Target, a MarR family winged helix-turn-helix transcriptional regulator from Amnibacterium: MTGDRDDLAERLAFVVGSVNRRLRPPAEALSHVAVSALASIERLGDVRPGDLARVEGVGAPGMTRLVAELEGRGLLVRSPDPDDGRAHRVRLTADGTAAVAEARRVRASGVAALLDDADAADLAALDLAVGVLERALLTHPVAPVRQD

Starting binder, a 94-residue minibinder: SDDVFEELRQILEELQGVTDPEAARRLLERLRALARRHLFDDESDPALRALVFFVYDVVQYVRDRLEDGRPVDGPRFRELAAALFAEIDRRRSQ

Modelled complex:
Amino acid sequence: MTGDRDDLAERLAFVVGSVNRRLRPPAEALSHVAVSALASIERLGDVRPGDLARVEGVGAPGMTRLVAELEGRGLLVRSPDPDDGRAHRVRLTADGTAAVAEARRVRASGVAALLDDADAADLAALDLAVGVLERALLTHPVAPVRQD
Amino acid sequence: SDDVFEELRQILEELQGVTDPEAARRLLERLRALARRHLFDDESDPALRALVFFVYDVVQYVRDRLEDGRPVDGPRFRELAAALFAEIDRRRSQ
């Protein structure tokens, strides 16, 4: 029934949003947008800040400030672009790679804590639901949400 | 054309047989190369970029588990590859 699917989608959207808010890092940790940018550099390799801005859906001035902040924290470094000596690229340092890996671990640990009281039947049901979402992401890709 | 979708399908099929983190790392390098070739021009599709990033995250998850000595569910990746193959076929029939 179409109405049943719409009702489930609304509930799932509420739950996903609530889980995401529960998993937000402490104030002194890297911001969500900083982690997102570092993860994108990890996926793309060394990258021009302009391309990173386009990937993250943020304006160039905002990306310039973010790159400077992350460089100041020692999480990325600049280098001359080998294909255009007037341009530069950024890449992760070892600390930047470790920061992204830690952010992933912290997020997974937060989800695990939400599941502390789940029994085997609950976990089996969740596994089926995860499979549904994974397949949907492969067949109905959506544009990234802007982070302005 | 559909080269990006077919490469992603092949990567997911290969992933089901990966038992060693170095093999997963090589798949990540293929995904990075794919992203760099196809995802930065003015005409790039943001939805396609999100798909490539999702497949990257799947392979990275496998690499991380293998590095930790934890089991990996190979049949799950066969199911994902089959889903993507079916989607490719659906698009060709339209």

The site spans the target's helix and loop from E42 to V55, its R89 and R104, and its C-terminal stretch from about E134. The binder's helix 3 runs across this surface, with helix 2 beside the target's E42 to D46 and helix 4 against the C-terminal stretch. No affinities were measured, so every structure and outcome here is a prediction.

The first round makes L12R/E87D, and the predicted verdict is a severely impaired binder. In helix 1, L12 packs against the target's L138, whereas arginine finds no steady partner. In helix 4, E87 rests on the target's T139, which the shorter aspartate only grazes. The pose shifts as well. A charge probably suits a leucine surface poorly, but the two swaps cannot be judged separately.

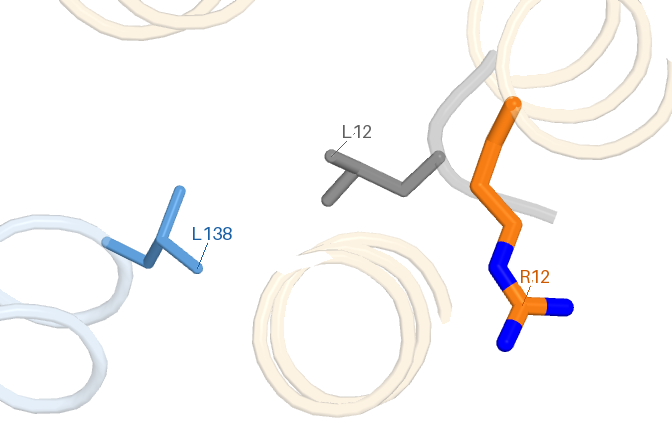
L12R beside the target's L138, with the old side chain gray, the new one orange and target residues blue. Each close-up shows one of several predicted models, with close polar atoms joined by dashes; the description keeps to bonds found in a majority of the models.

Given D64N, the model expects diminished binding. This helix 3 aspartate forms a salt bridge with the target's R104, and asparagine, similar in size but neutral, holds no steady contact. The binder's Q60 also loses its hold on the target's E42 and R104, so the charge may anchor this whole end of the helix.

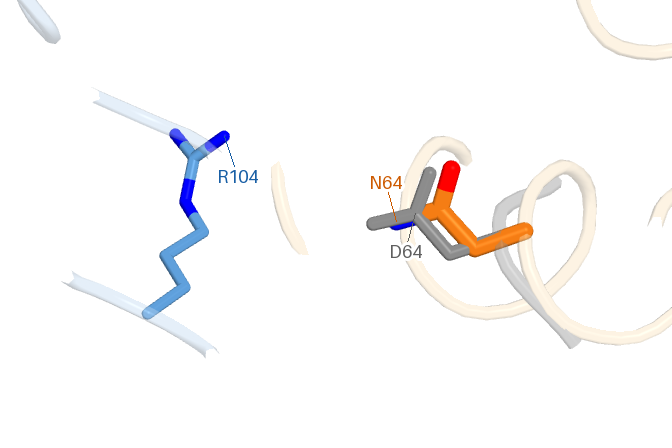
D64N and the target's R104.

Following F54V, the modelled complex is much less stable. From helix 3, the phenylalanine covers the target's E134, L137 and L138, while valine reaches only L138. Both are hydrophobic, which suggests that this patch needs the breadth of the ring too.

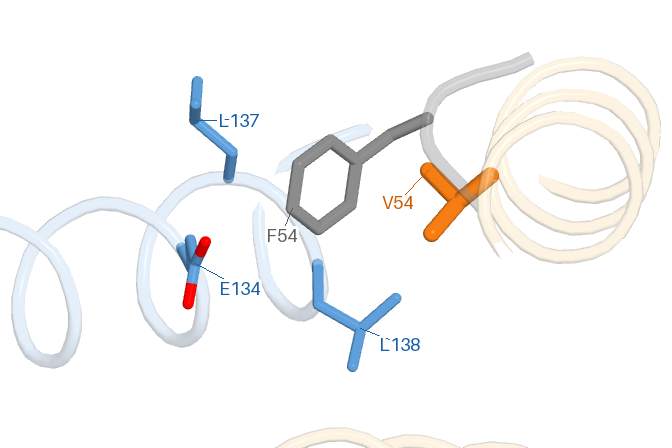
F54V with the target's E134, L137 and L138.

With R49E in place, the binder is predicted to bind worse. R49, early in helix 3, lies against the target's V55, and glutamate merely brushes V55 and P144. Arginine's long aliphatic stem can act as a packing surface, which the shorter acid presumably cannot replace.

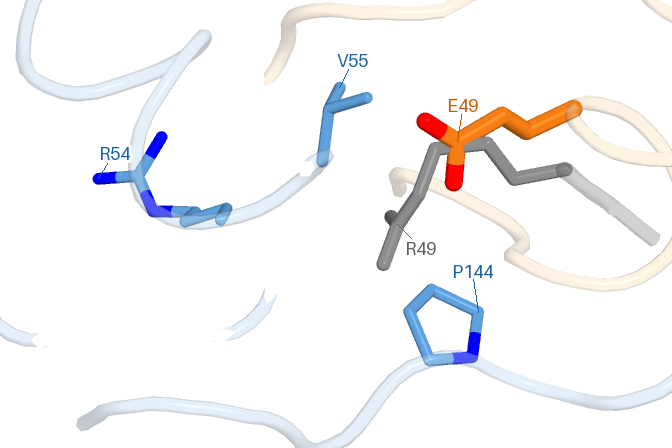
R49E near the target's R54, V55 and P144.

The complex bearing F53L is expected to be far looser than that of the best design so far, still the starting one. F53, in helix 3, packs against the target's R43, L44 and V55, and leucine keeps only R43. The binder's R49 also leaves the target's V55 and ends up near the like-charged R54. Leucine seems too small to span this surface.

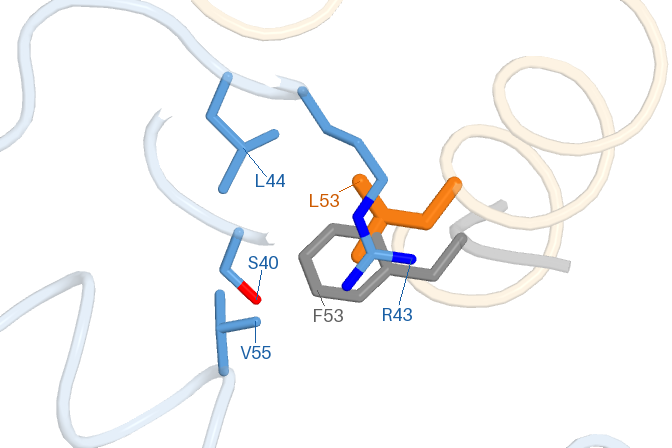
F53L with the target's S40, R43, L44 and V55.

The V18A/Y56F variant binds much worse in the prediction. Position 18, in a loop, has no steady target contact with either side chain. In helix 3, phenylalanine preserves Y56's packing on the target's R43 but lacks the hydroxyl that bonds to the target's E42 backbone. That lost hydrogen bond is the obvious suspect, though V18A could contribute.

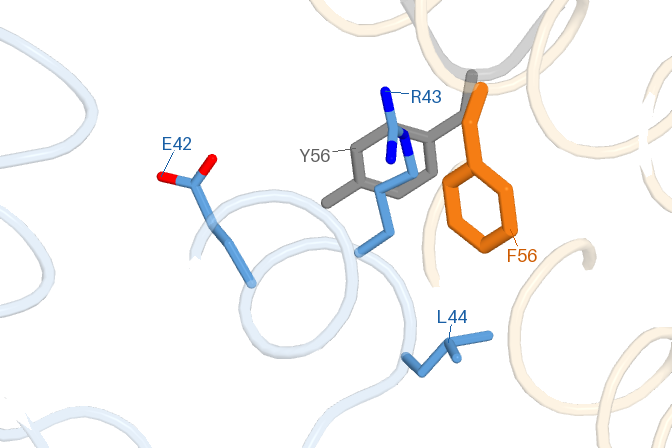
Y56F beside the target's E42, R43 and L44.

Next is R32D, and the computed verdict is a badly impaired binder. R32, in helix 2, hydrogen-bonds to the target's E42 backbone and packs on its L44 and G45. With aspartate, the binder cannot be placed confidently, so there are no new contacts to read. A short acid is plausibly a poor fit here, since it cannot donate that bond and brings negative charge near E42.

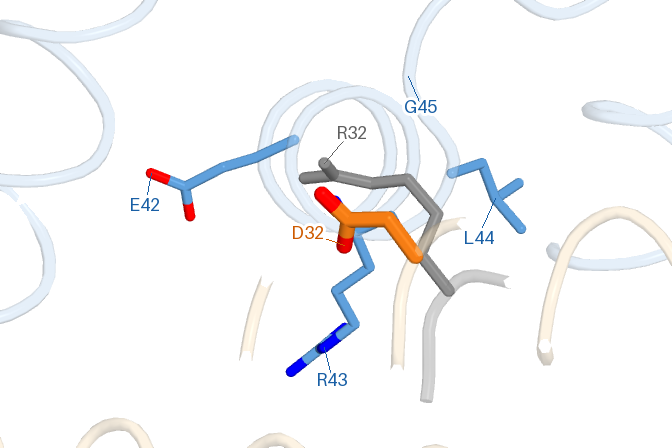
R32D with the target's E42, R43, L44 and G45.

Given R91L, the model expects greatly diminished binding. Neither side chain at this helix 4 position touches the target steadily. Elsewhere, the binder's R36 loses its bond to the target's D46 backbone and some packing is rearranged, but the contacts do not explain so large a drop.

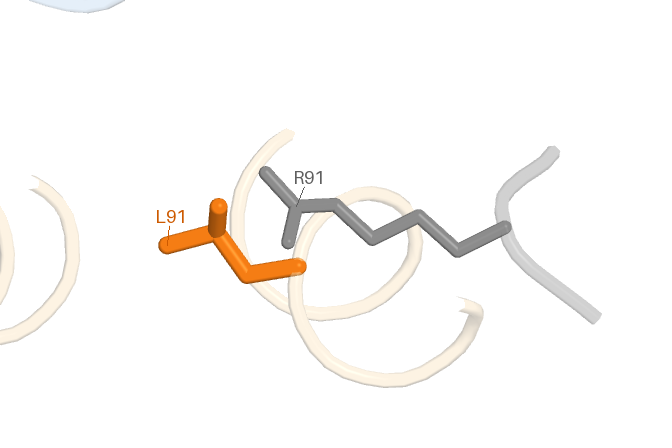
R91L, with the old binder laid onto the new pose and no target residue close enough to draw.

Following F53L/Y61F, the predicted complex is less stable. L53 again keeps the target's R43 while giving up L44 and V55, and position 61, also in helix 3, has no steady target contact before or after. The penalty is milder than for F53L alone, for no reason evident in the contacts.

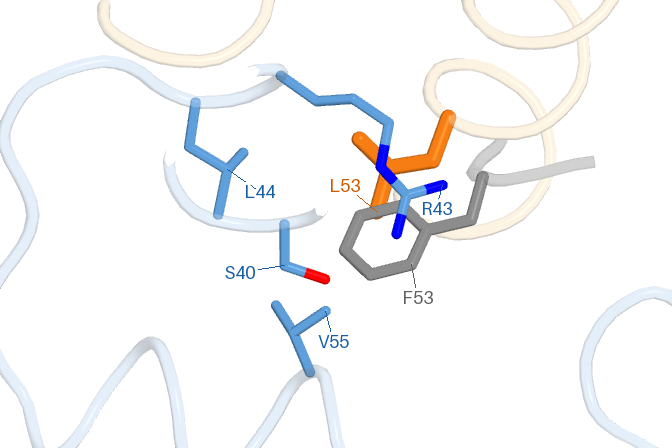
F53L, from the F53L/Y61F variant, with the target's S40, R43, L44 and V55.

With F53L/D64N, the binder is expected to bind far worse. This time L53 reaches the target's V55 as well as R43, but still misses L44, and N64 again lacks the salt bridge to the target's R104. Each swap is unfavorable alone, and new polar contacts elsewhere do not rescue the pair.

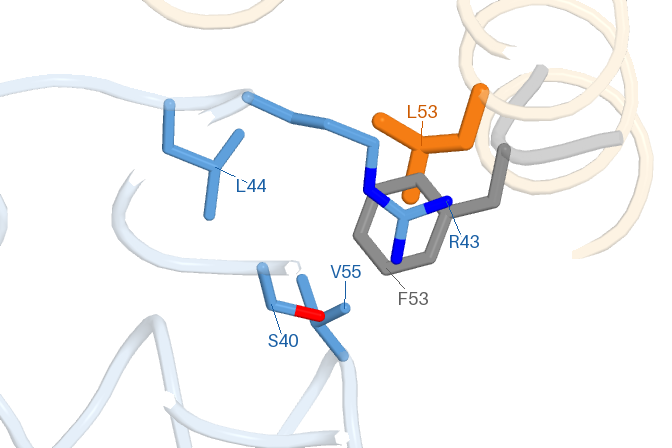
F53L, from the F53L/D64N variant, with the target's S40, R43, L44 and V55.

The complex bearing R32Q is predicted to be tighter, and this becomes the best design so far. Glutamine retains arginine's hydrogen bond to the target's E42 backbone and its packing on L44 and G45. Taken with R32D, this suggests that the position needs a donor with enough reach, and that positive charge is dispensable. The gain itself is harder to explain: the binder's F40 picks up the target's V55, but its L12 and L51 leave the target's L138.

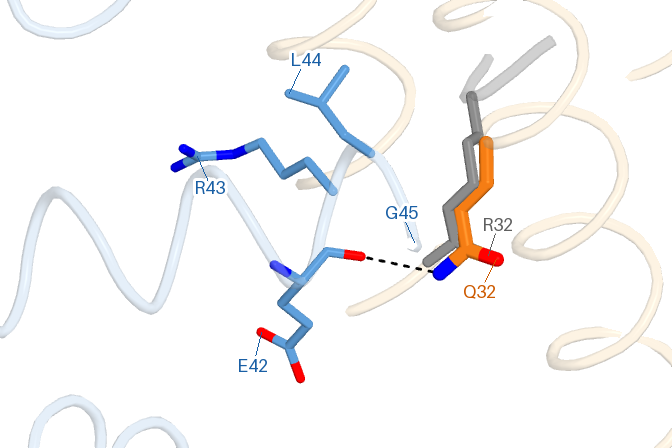
R32Q with the target's E42, R43, L44 and G45.

The R49E variant of this new design binds much worse in the model. Glutamate trades the packing on the target's V55 for a salt bridge with the target's R54, while the binder's D64 loses its bridge to R104. An attractive-looking ion pair apparently does not make up for what is lost.

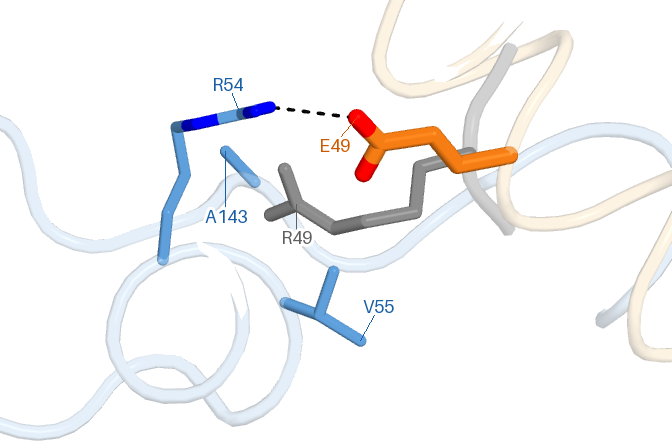
R49E near the target's R54, V55 and A143.

For R49E/F77I, again built on R32Q, the predicted verdict is a severely impaired binder. No reliable pose emerges, so the fate of the packing between R49 and the target's V55 is unknown. F77, in helix 4, has no steady target contact to lose. R49E is costly enough alone that the role of F77I stays open.

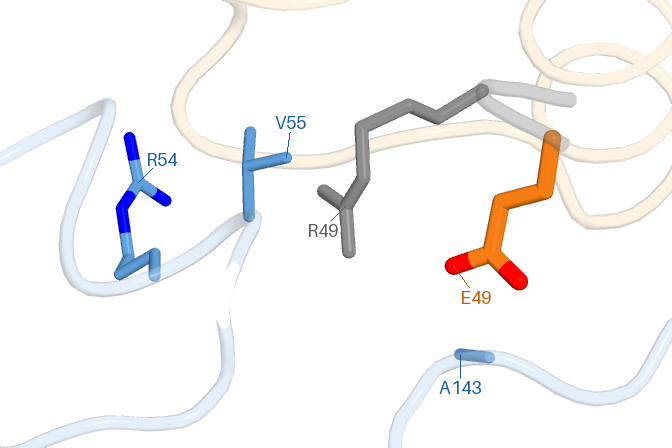
R49E, with the R49E/F77I variant laid onto the earlier design's pose, near the target's R54, V55 and A143.

Given Q60E, the model expects sharply diminished binding. In helix 3, Q60 hydrogen-bonds to both E42 and R104 of the target, as an amide can by donating and accepting at once. Glutamate gains salt bridges with the target's R43 and R104 but sits close to the like-charged E42, and the binder's D64 loses its own bridge to R104. This mixed-charge patch appears to prefer the neutral side chain.

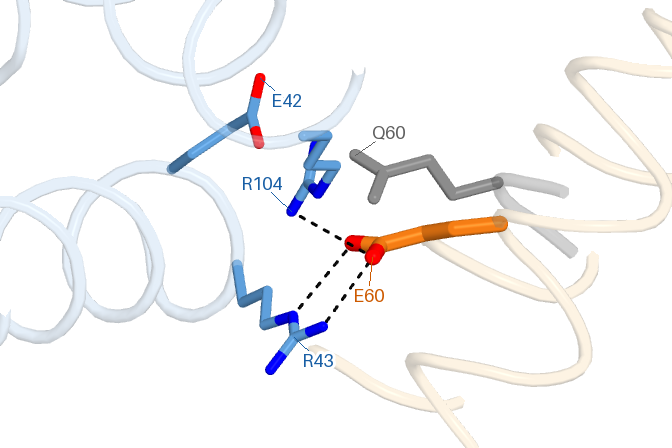
Q60E among the target's E42, R43 and R104.

Following D41I/R76K, the complex is predicted to be far less stable. D41, in a binder loop, has no steady target contact, while R76, in helix 4, packs against the target's D127 and forms a salt bridge with it. The variant's placement is too uncertain to interpret. Lysine may not match arginine's reach, or isoleucine may disturb the loop, and this round cannot tell which.

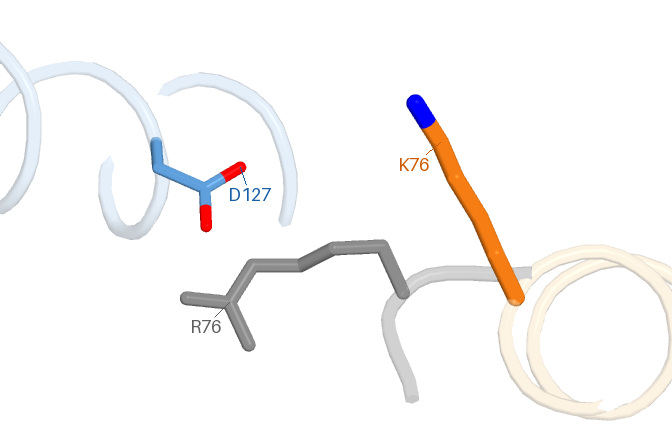
R76K near the target's D127, with the variant laid onto the earlier design's pose.

With R36Q/E87Y added to R32Q, the binder is predicted to bind better, and both swaps are carried forward. In helix 2, R36 bonds to the target's L44 backbone. Glutamine keeps that bond and adds others to the target's D46 backbone and R89, a residue that arginine would tend to repel. In helix 4, E87 touches the target's L138, whereas tyrosine lies against T139 and P141, and rings generally pack well on proline. The binder's L12 and L51 also return to the target's L138. Both swaps look sensible, but neither is tested alone.

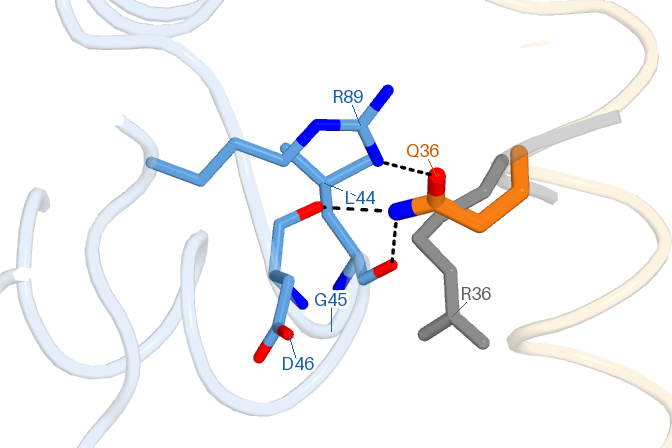
R36Q with the target's L44, G45, D46 and R89.

The complex with R49E on this background is expected to be much looser than that of the best design so far. R49 still packs on the target's V55 in the parent, and the variant yields no trustworthy pose. The swaps gained elsewhere do not seem to make glutamate tolerable here.

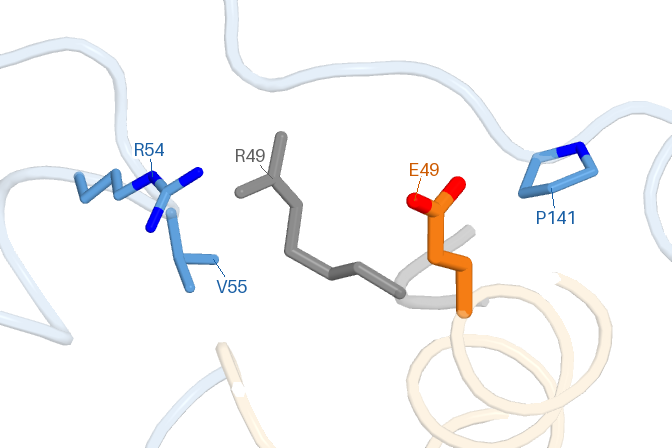
R49E near the target's R54, V55 and P141.

The best design overall is R32Q/R36Q/E87Y, which has a confidently modelled interface and is predicted to bind better than the start: SDDVFEELRQILEELQGVTDPEAARRLLERLQALAQRHLFDDESDPALRALVFFVYDVVQYVRDRLEDGRPVDGPRFRELAAALFAYIDRRRSQ

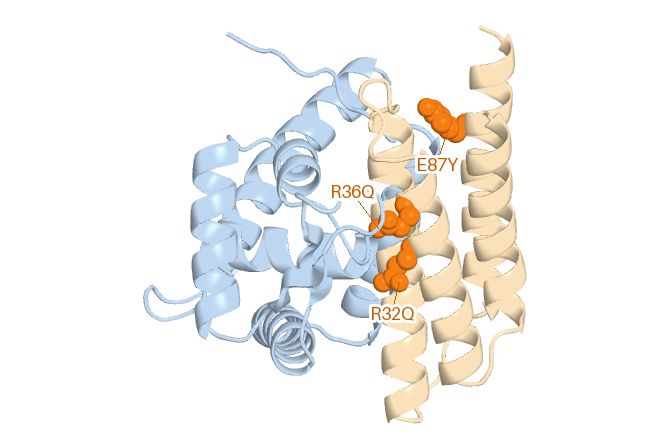
The final complex, with the target pale blue, the binder pale orange and the side chains that differ from the start as orange spheres.

The predictions favor a binder whose helix 3 presents two large aromatic side chains: F53 over the target's R43, L44 and V55, and F54 over its E134, L137 and L138. Smaller hydrophobic residues fare worse at both. The same helix needs a long side chain such as arginine at 49 against the target's V55, a neutral amide at 60 between its E42 and R104, and an acid at 64 for R104. The binder's Y56 hydroxyl is probably worth keeping too, as is its D57, which pairs with the target's R43 but is never varied.

Along helix 2, the predictions favor glutamine at 32 to bond to the target's backbone. Glutamine at 36 and tyrosine at 87, the latter against the target's T139 and P141, are supported as a pair. The binder's L12 and R76 are sensible to retain, although each is changed only in company. Avoid acids at binder positions 32, 49 and 60, even where a new salt bridge looks available, and do not assume that a residue away from the interface, such as the binder's R91, is free to change.